Interviewer: What is the target, and where does the binder sit on it?

Designer: It is holo-[acyl-carrier-protein] synthase, possibly a single domain of it, from an unclassified Candidatus Omnitrophota organism. The site spans strands rich in hydrophobic residues, along with neighbouring helices and loops. The binder is a 92-residue minibinder. All structures and binding changes here are computed predictions, not experimental observations.

Interviewer: The target sequence is: MVIGVGVDIVKVVRVKKIVEEWGDVFLNRIFSKEELDSFYRGKIYYQQIAGRFAAKEAIMKAIPQRYGIWFKDIIILHHPDGAPYCKFTKDIEIEIFISITHIEEYAIACVVAQKGS

The starting binder is: ETKTKIYEERTPFYLKELNQILYLDVKIVDTTDDDGEEVEVTATGTYEDSNGKIHELVASAIESDDDDVKRKVEADINLNGKKKKYKVYEIQ

Predicted complex (target, then binder):
């Protein structure tokens, strides 16, 4: 049963500016060490950050606020084939399905939240 | 001086674990002036769940880089005819 949908947008250049100004202060507030270690440090570094940041915001929109989910409660990684997935640091019986896409200079995330049958 | 860019595109969102593609009509309005930049996105469309039920999707978000304007996140989600609004909150 679908319980929520979330969409969010982040401009990649804005993420770059924040990271250049705040560095680890921003990154450690938003991402776990496991996530930070997973980022490719080349040409798409800021695109990856922007995409996952947008995805976390979309997840928080898709889930009822009573669950009290914040950025660090959400861990977003990739399967070996590159598809994103989510796990939570809390026990939550909600399935999260994520798509991250890039249009021009923007990262856009779409999230569907479901409960099991 | 105000500069506005508008992007409109029917955008596929691949939900690989569901083996589905969501086609959403995405509109991005990017407004820049001397005080900063504001980006608004709207996404509309439909989603068919695993039971074959069709859900109507309407979502939007606003992002600003102005230091004097706190980040505002606002979403209208129409799920089964019910609209939900999210709390405005600050980042930093």
């Amino acid at each position: 049963m679908v319980i929520g949908v979330g969409v969010d947008i982040v401009k990649v250049v804005r993420v770059k500016k924040i990271v250049e100004e705040w560095g680890d202060v921003f990154l450690n507030r938003i991402f776990s060490k496991e996530e930070l270690d997973s980022f490719y440090r080349g040409k798409i570094y800021y695109q990856q950050i922007a995409g996952r940041f947008a995805a976390k915001e979309a997840i928080m929109k898709a889930i009822p606020q009573r669950y009290g989910i914040w950025f660090k409660d959400i861990i977003i990684l990739h399967h070996p084939d590159g598809a994103p997935y989510c796990k939570f640091t809390k026990d939550i019986e909600i399935e999260i399905f994520i798509s991250i896409t890039h249009i021009e200079e923007y990262a856009i995330a779409c999230v569907v939240a479901q409960k099991g049958s | 001086e105000t500069k506005t860019k508008i992007y409109e595109e029917r955008t596929p969102f691949y939900l690989k674990e569901l083996n589905q593609i969501l086609y959403l009509d995405v509109k991005i309005v990017d407004t820049t002036d001397d005080d900063g930049e504001e980006v608004e996105v709207t996404a509309t469309g439909t989603y068919e769940d695993s039971n074959g039920k069709i859900h109507e999707l309407v979502a939007s978000a606003i992002e600003s880089d102005d230091d004097d304007v706190k980040r505002k996140v606002e979403a209208d989600i129409n799920l089964n005819g019910k609209k939900k609004k999210y709390k405005v909150y600050e980042i930093q």

What does V41K do in the first trial?

Designer: Computed binding goes down. Binder Val41, on the third strand, rests against the target's Ile9, and with lysine there is no reliable bound pose. A charge is probably costly to bury there. The starting binder remains the template, meaning the best design so far, on which each trial builds and against which it is judged.

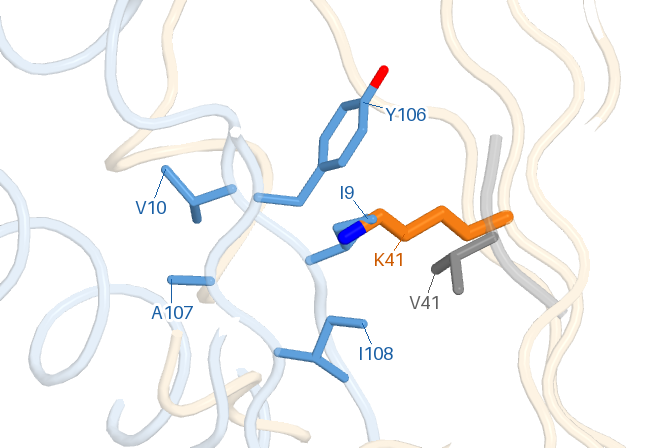
V41K near target Ile9, Tyr106 and Ile108, with the old side chain gray, the new one orange and target residues blue. Only one of the repeated predictions is pictured each time, with dashes for its possible hydrogen bonds; a bond that most other predictions lack is treated as absent in the text.

Interviewer: What about L18K?

Designer: Predicted binding is reduced, so leucine stays. This binder loop residue lies against the target's Phe97, whereas the lysine variant cannot be placed with confidence. Leucine is presumably the better partner for that nonpolar surface.

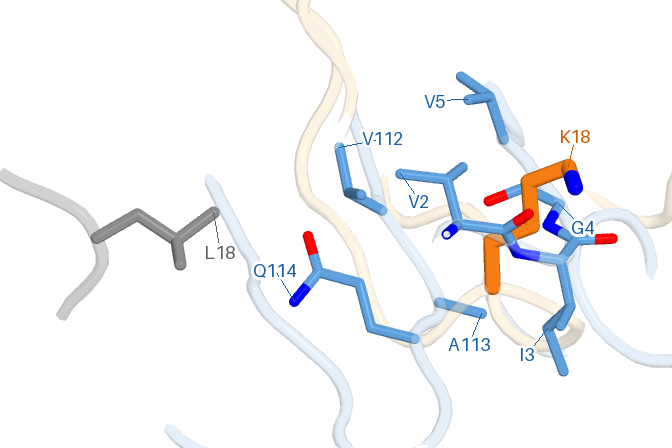
L18K near target Val2, Val5, Val112 and Gln114.

Interviewer: And V26R?

Designer: It is predicted to diminish binding and is dropped. Val26, on the binder's second strand, contacts the target's Ile103. Arginine leaves the pose uncertain, plausibly because it is both too long and too polar for that contact.

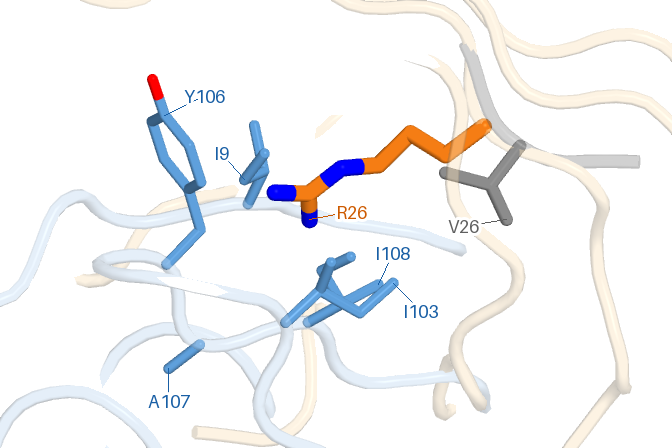
V26R near target Ile9, Ile103 and Ile108.

Interviewer: How does L79V fare?

Designer: Predicted binding is essentially unchanged, and the template keeps leucine. Binder loop residue Leu79 only grazes the target's Val2, Ile3 and Gly4, and valine makes no lasting contact. There seems to be little to lose by shortening it.

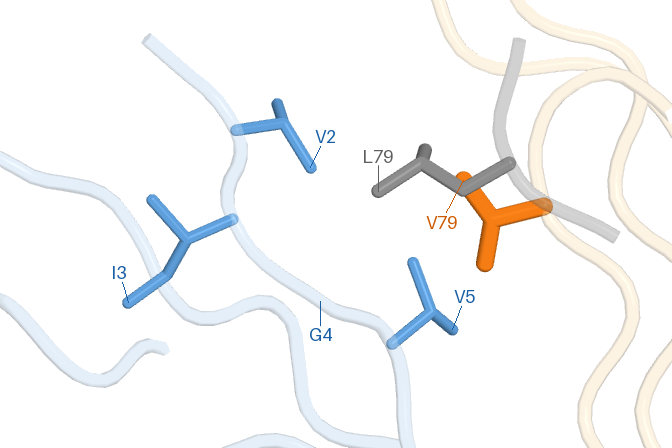
L79V near target Val2, Ile3 and Gly4.

Interviewer: What happens with Y14L?

Designer: Computed binding stays about level, so it is not adopted. In a binder loop, Tyr14 hydrogen-bonds through the backbone to the target's Ser99, while leucine just brushes Phe97. The pose shifts: binder Phe13 trades target Thr101 for Phe97 and Ile98, and binder Tyr7 gains a hydrogen bond to Glu104, while binder Lys5 and Thr11 lose contacts. Gains and losses may cancel.

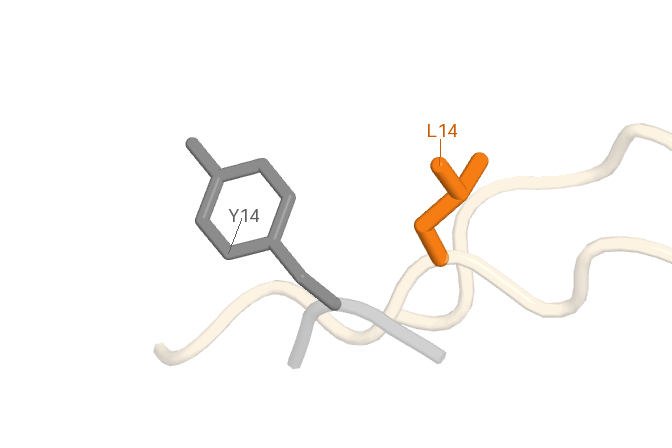
Y14L, with no target residue close enough to draw.

Interviewer: What about F13R/A59R?

Designer: The predicted effect is negative, and neither is kept. Phe13, on the binder's first strand, sits against target Ser99, Thr101, Ile108 and Cys110, and Ala59, on its fourth, meets target Val7. The variant has no dependable pose. Both substitutions bring charge to largely nonpolar surfaces, but their effects cannot be separated.

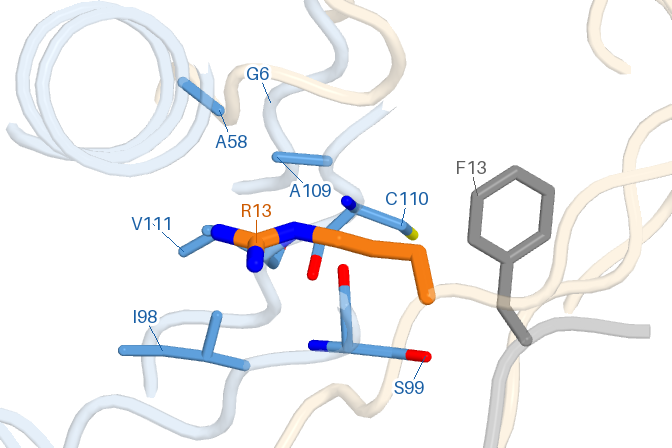
F13R near target Ile98, Ser99 and Cys110.

Interviewer: And K16M?

Designer: Computed binding goes down, so lysine stays. Binder loop residue Lys16 touches the target's Asp81 and Ala83, forming a salt bridge with the aspartate. Methionine gives no trustworthy pose. It is similarly long but neutral, which suggests that the charge matters.

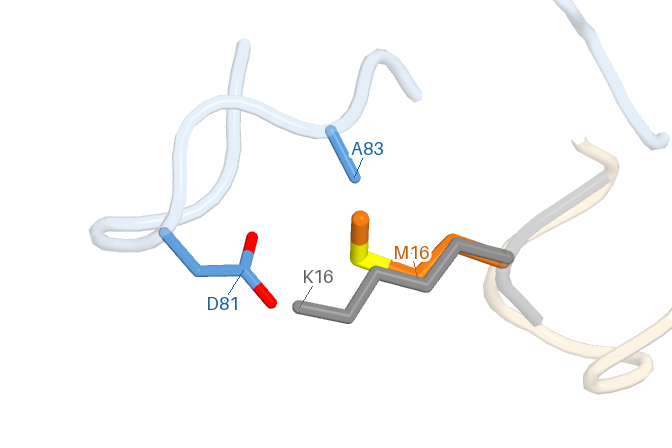
K16M near target Asp81 and Ala83.

Interviewer: What does E17N do?

Designer: Predicted binding is improved, and this becomes the template. In the same binder loop, Glu17 hydrogen-bonds to target His79 and leans on Phe97, whereas asparagine hydrogen-bonds to target Glu95. A neutral amide can donate a bond to a carboxylate that glutamate would repel. The pose shifts with the same exchanges elsewhere as in Y14L, so the local chemistry is the likelier explanation.

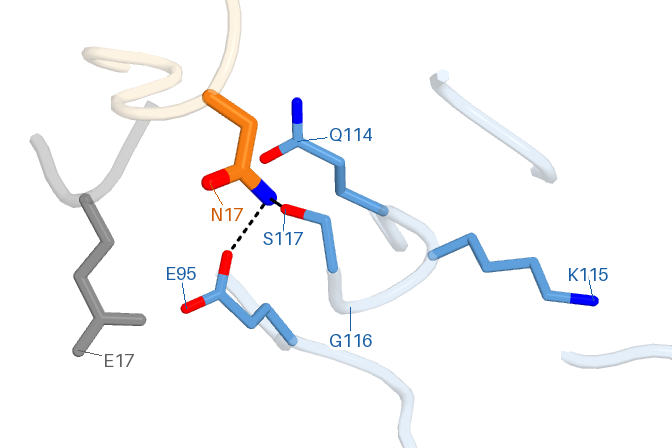
E17N near target Glu95, Gln114 and Ser117.

Interviewer: On that template, what about K16Y?

Designer: Predicted binding is sharply reduced, and lysine is retained. Binder Lys16 now only skims the target's Glu95, yet tyrosine leaves no credible pose. That faint contact does not explain so large a loss, though tyrosine, like methionine, removes a positive charge near an acidic residue.

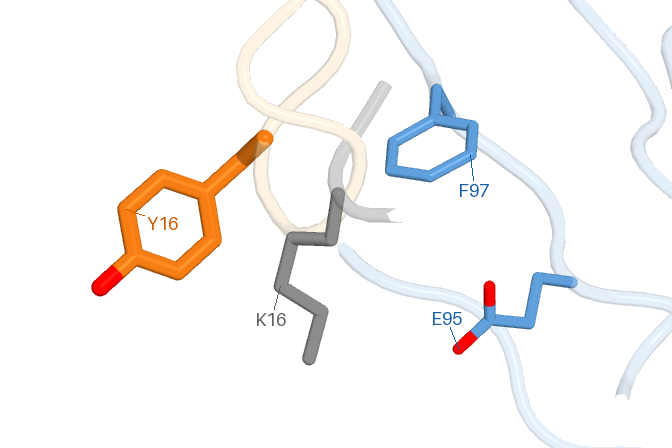
K16Y near target Glu95 and Phe97.

Interviewer: How does L15M come out?

Designer: It is predicted to diminish binding and is set aside. Binder loop residue Leu15 contacts the target's Phe97, and methionine also reaches Ile98, Ser99 and Cys110. The pose moves, however. Despite some other new contacts, binder Phe13 loses target Phe97, and binder Tyr7 loses Ile103 and its hydrogen bond to Glu104. The longer side chain may gain its contacts at its neighbours' expense.

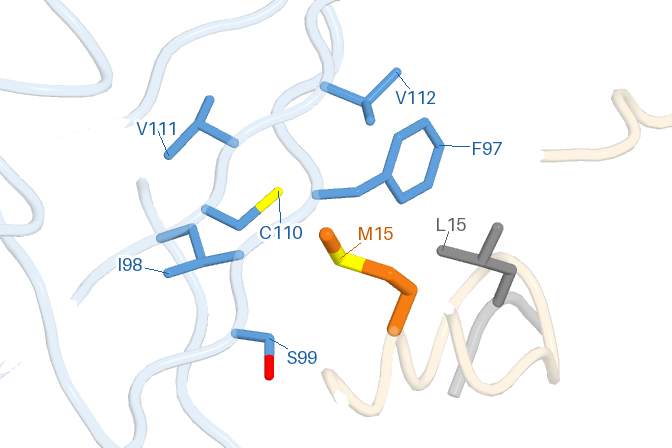
L15M near target Phe97, Ile98, Ser99 and Cys110.

Interviewer: And F13W/K70V?

Designer: Computed binding goes down steeply, so the template stands. Binder Phe13 nestles among target Phe97, Ile98, Ser99, Cys110 and Val112, while Lys70, in the binder's helix, has no stable contact. The variant's placement is uncertain. Tryptophan may overfill the space, but valine also suits helices poorly, and either could be responsible.

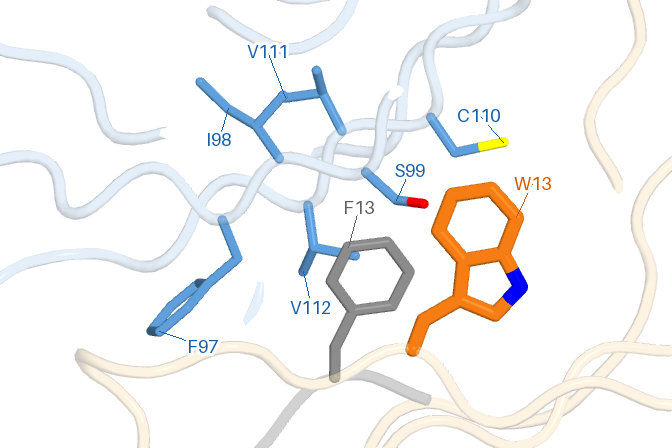
F13W near target Phe97, Cys110 and Val112.

Interviewer: What about L24Y?

Designer: The predicted effect is strongly negative, and leucine stays. Leu24, on the binder's second strand, presses against the target's Val5. No convincing pose emerges with tyrosine, perhaps because its rigid ring and hydroxyl do not fit a close aliphatic contact.

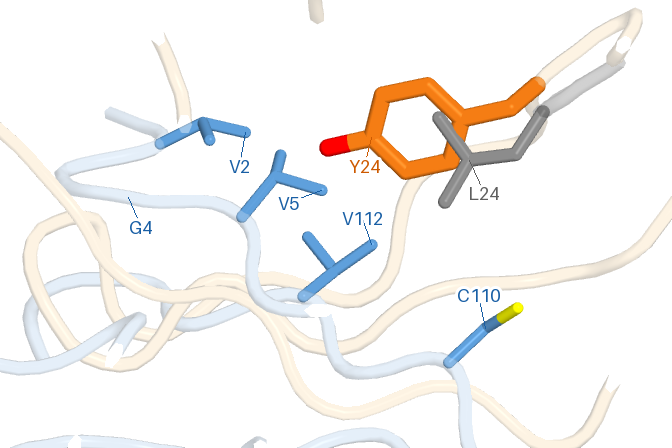
L24Y near target Val5, Cys110 and Val112.

Interviewer: What happens with A75S/Y86D?

Designer: Computed binding goes up, and both enter the template. Neither binder position, 75 in the helix or 86 in a loop, holds a steady target contact just before or after the change. Elsewhere, binder Glu9 gains a hydrogen bond to target Thr101, binder Asp76 meets Phe71, and binder Ile77 makes a backbone hydrogen bond to Arg29, while Tyr7 loses its bond to target Glu104. The benefit looks indirect and cannot be assigned to either substitution.

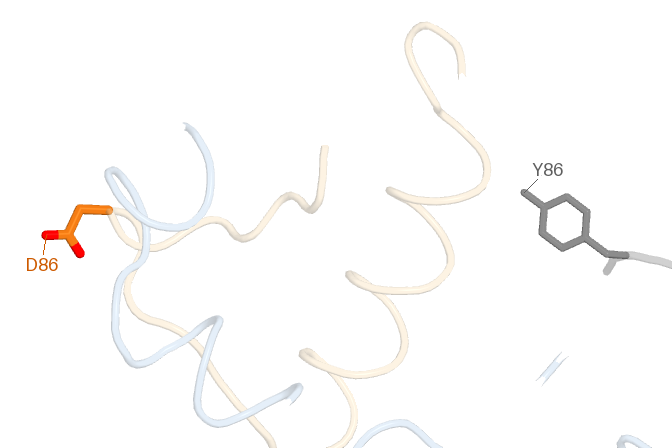
Y86D, with no target residue near enough to show.

Interviewer: And T11V?

Designer: It is predicted to boost binding and is carried forward. On the binder's first strand, threonine and valine alike scarcely reach the target's Ser99, so that contact explains little. As the pose shifts, binder Tyr7 regains its bond to target Glu104, and binder Lys16 gains a backbone hydrogen bond to Gln114, while binder Glu9, Asn17 and Asp76 lose contacts. Valine keeps threonine's strand-friendly branching without the hydroxyl, which may suit a sheltered position.

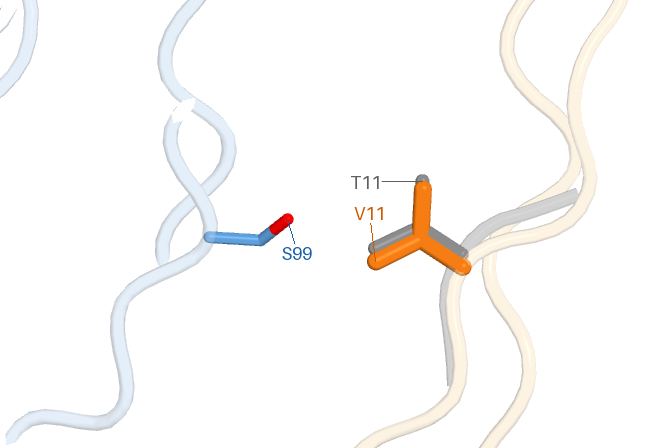
T11V near target Ser99.

Interviewer: What does L79I do?

Designer: Predicted binding is reduced, so it is not kept. Binder Leu79 has no persistent contact in this template, and isoleucine lightly touches target Val2, Ile3 and Gly4. The shifted pose adds contacts elsewhere but loses the backbone bond from binder Lys16 to target Gln114, which may outweigh them.

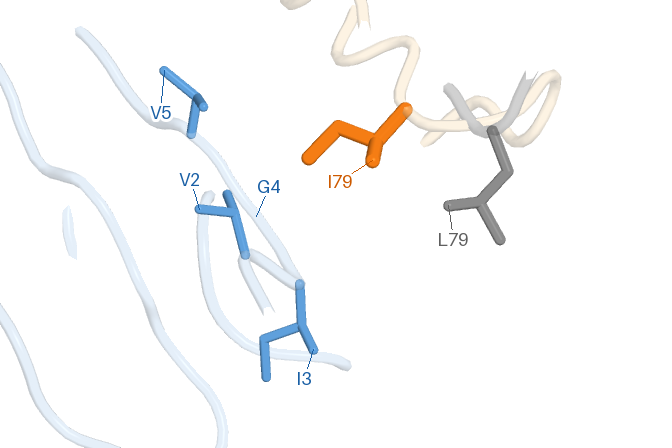
L79I near target Val2, Ile3 and Gly4.

Interviewer: How about S64T?

Designer: The predicted effect is negative, and serine stays. Either residue in this binder loop makes a backbone hydrogen bond to the target's Arg14. The pose moves so that binder Asn17 touches target Gln114 while Lys16 again loses its bond there, a possible indirect cost of the added methyl group.

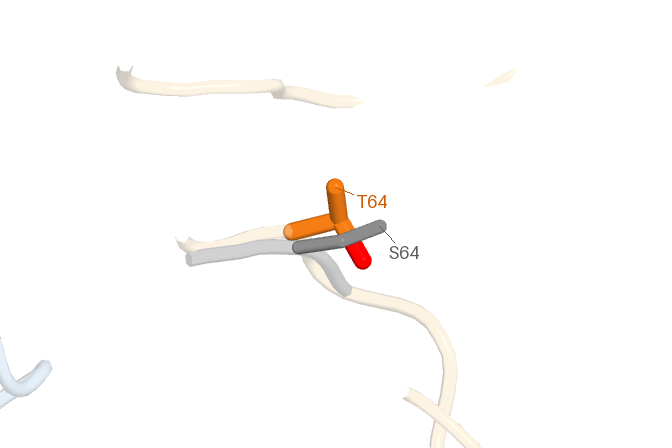
S64T, with no target residue within drawing range.

Interviewer: And I28V?

Designer: Computed binding goes up, and valine joins the template. Ile28, on the binder's second strand, contacts the target's Ile108, while valine contacts both Ile108 and Ile9. In the adjusted pose, binder Glu9 and Asp30 gain hydrogen bonds to target Thr101 and Tyr106 respectively, although binder Tyr7 leaves Glu104 and binder Val39 leaves Ile9. A smaller nonpolar side chain may let the surfaces settle closer.

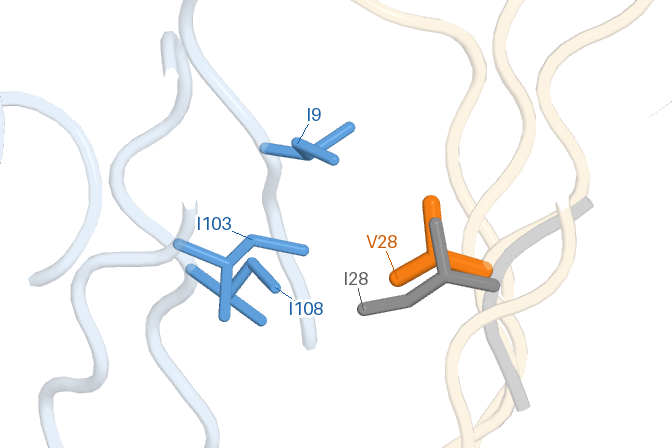
I28V near target Ile9, Ile103 and Ile108.

Interviewer: Which design is best overall?

Designer: The one carrying T11V/E17N/I28V/A75S/Y86D. Its predicted binding is greatly improved over the start, and its interface is modelled with confidence.

Its sequence is: ETKTKIYEERVPFYLKNLNQILYLDVKVVDTTDDDGEEVEVTATGTYEDSNGKIHELVASAIESDDDDVKRKVESDINLNGKKKKDKVYEIQ

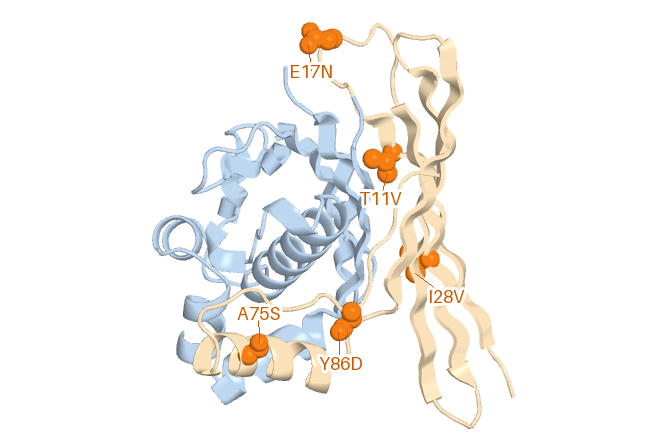
The final complex, with the target pale blue, the binder pale orange and the side chains of T11V/E17N/I28V/A75S/Y86D as orange spheres.

Interviewer: What does this target want from a binder?

Designer: The predictions favor a closely fitted nonpolar face against the target's strands. Binder Phe13 and Leu15 cover the patch around target Phe97 and Val112, and binder Leu24 and Val26 meet Cys110. Binder Val28, Val41 and Ala59 supply compact side chains against the target's Val5 to Ile9 stretch and Ile108. Valine is also preferred at binder position 11, and leucine at 18.

Around that face, they favor matched polar groups: lysine at binder position 16, which pairs with target Glu95 and bonds through the backbone to Gln114, a neutral amide at 17, and serine at 64. The final model also pairs binder Glu37, Glu63 and Asp66 with the target's basic Lys11, Arg14 and Lys17 region, and binder Lys70 and Lys72 with target Glu21 and Glu57, though no trial isolates those salt bridges.

The predictions argue against putting charges into the nonpolar face, enlarging side chains that already fit, or replacing Lys16. Even conservative substitutions can move the whole pose, so judge each across the entire interface, since extra contacts at one position can come with weaker predicted binding.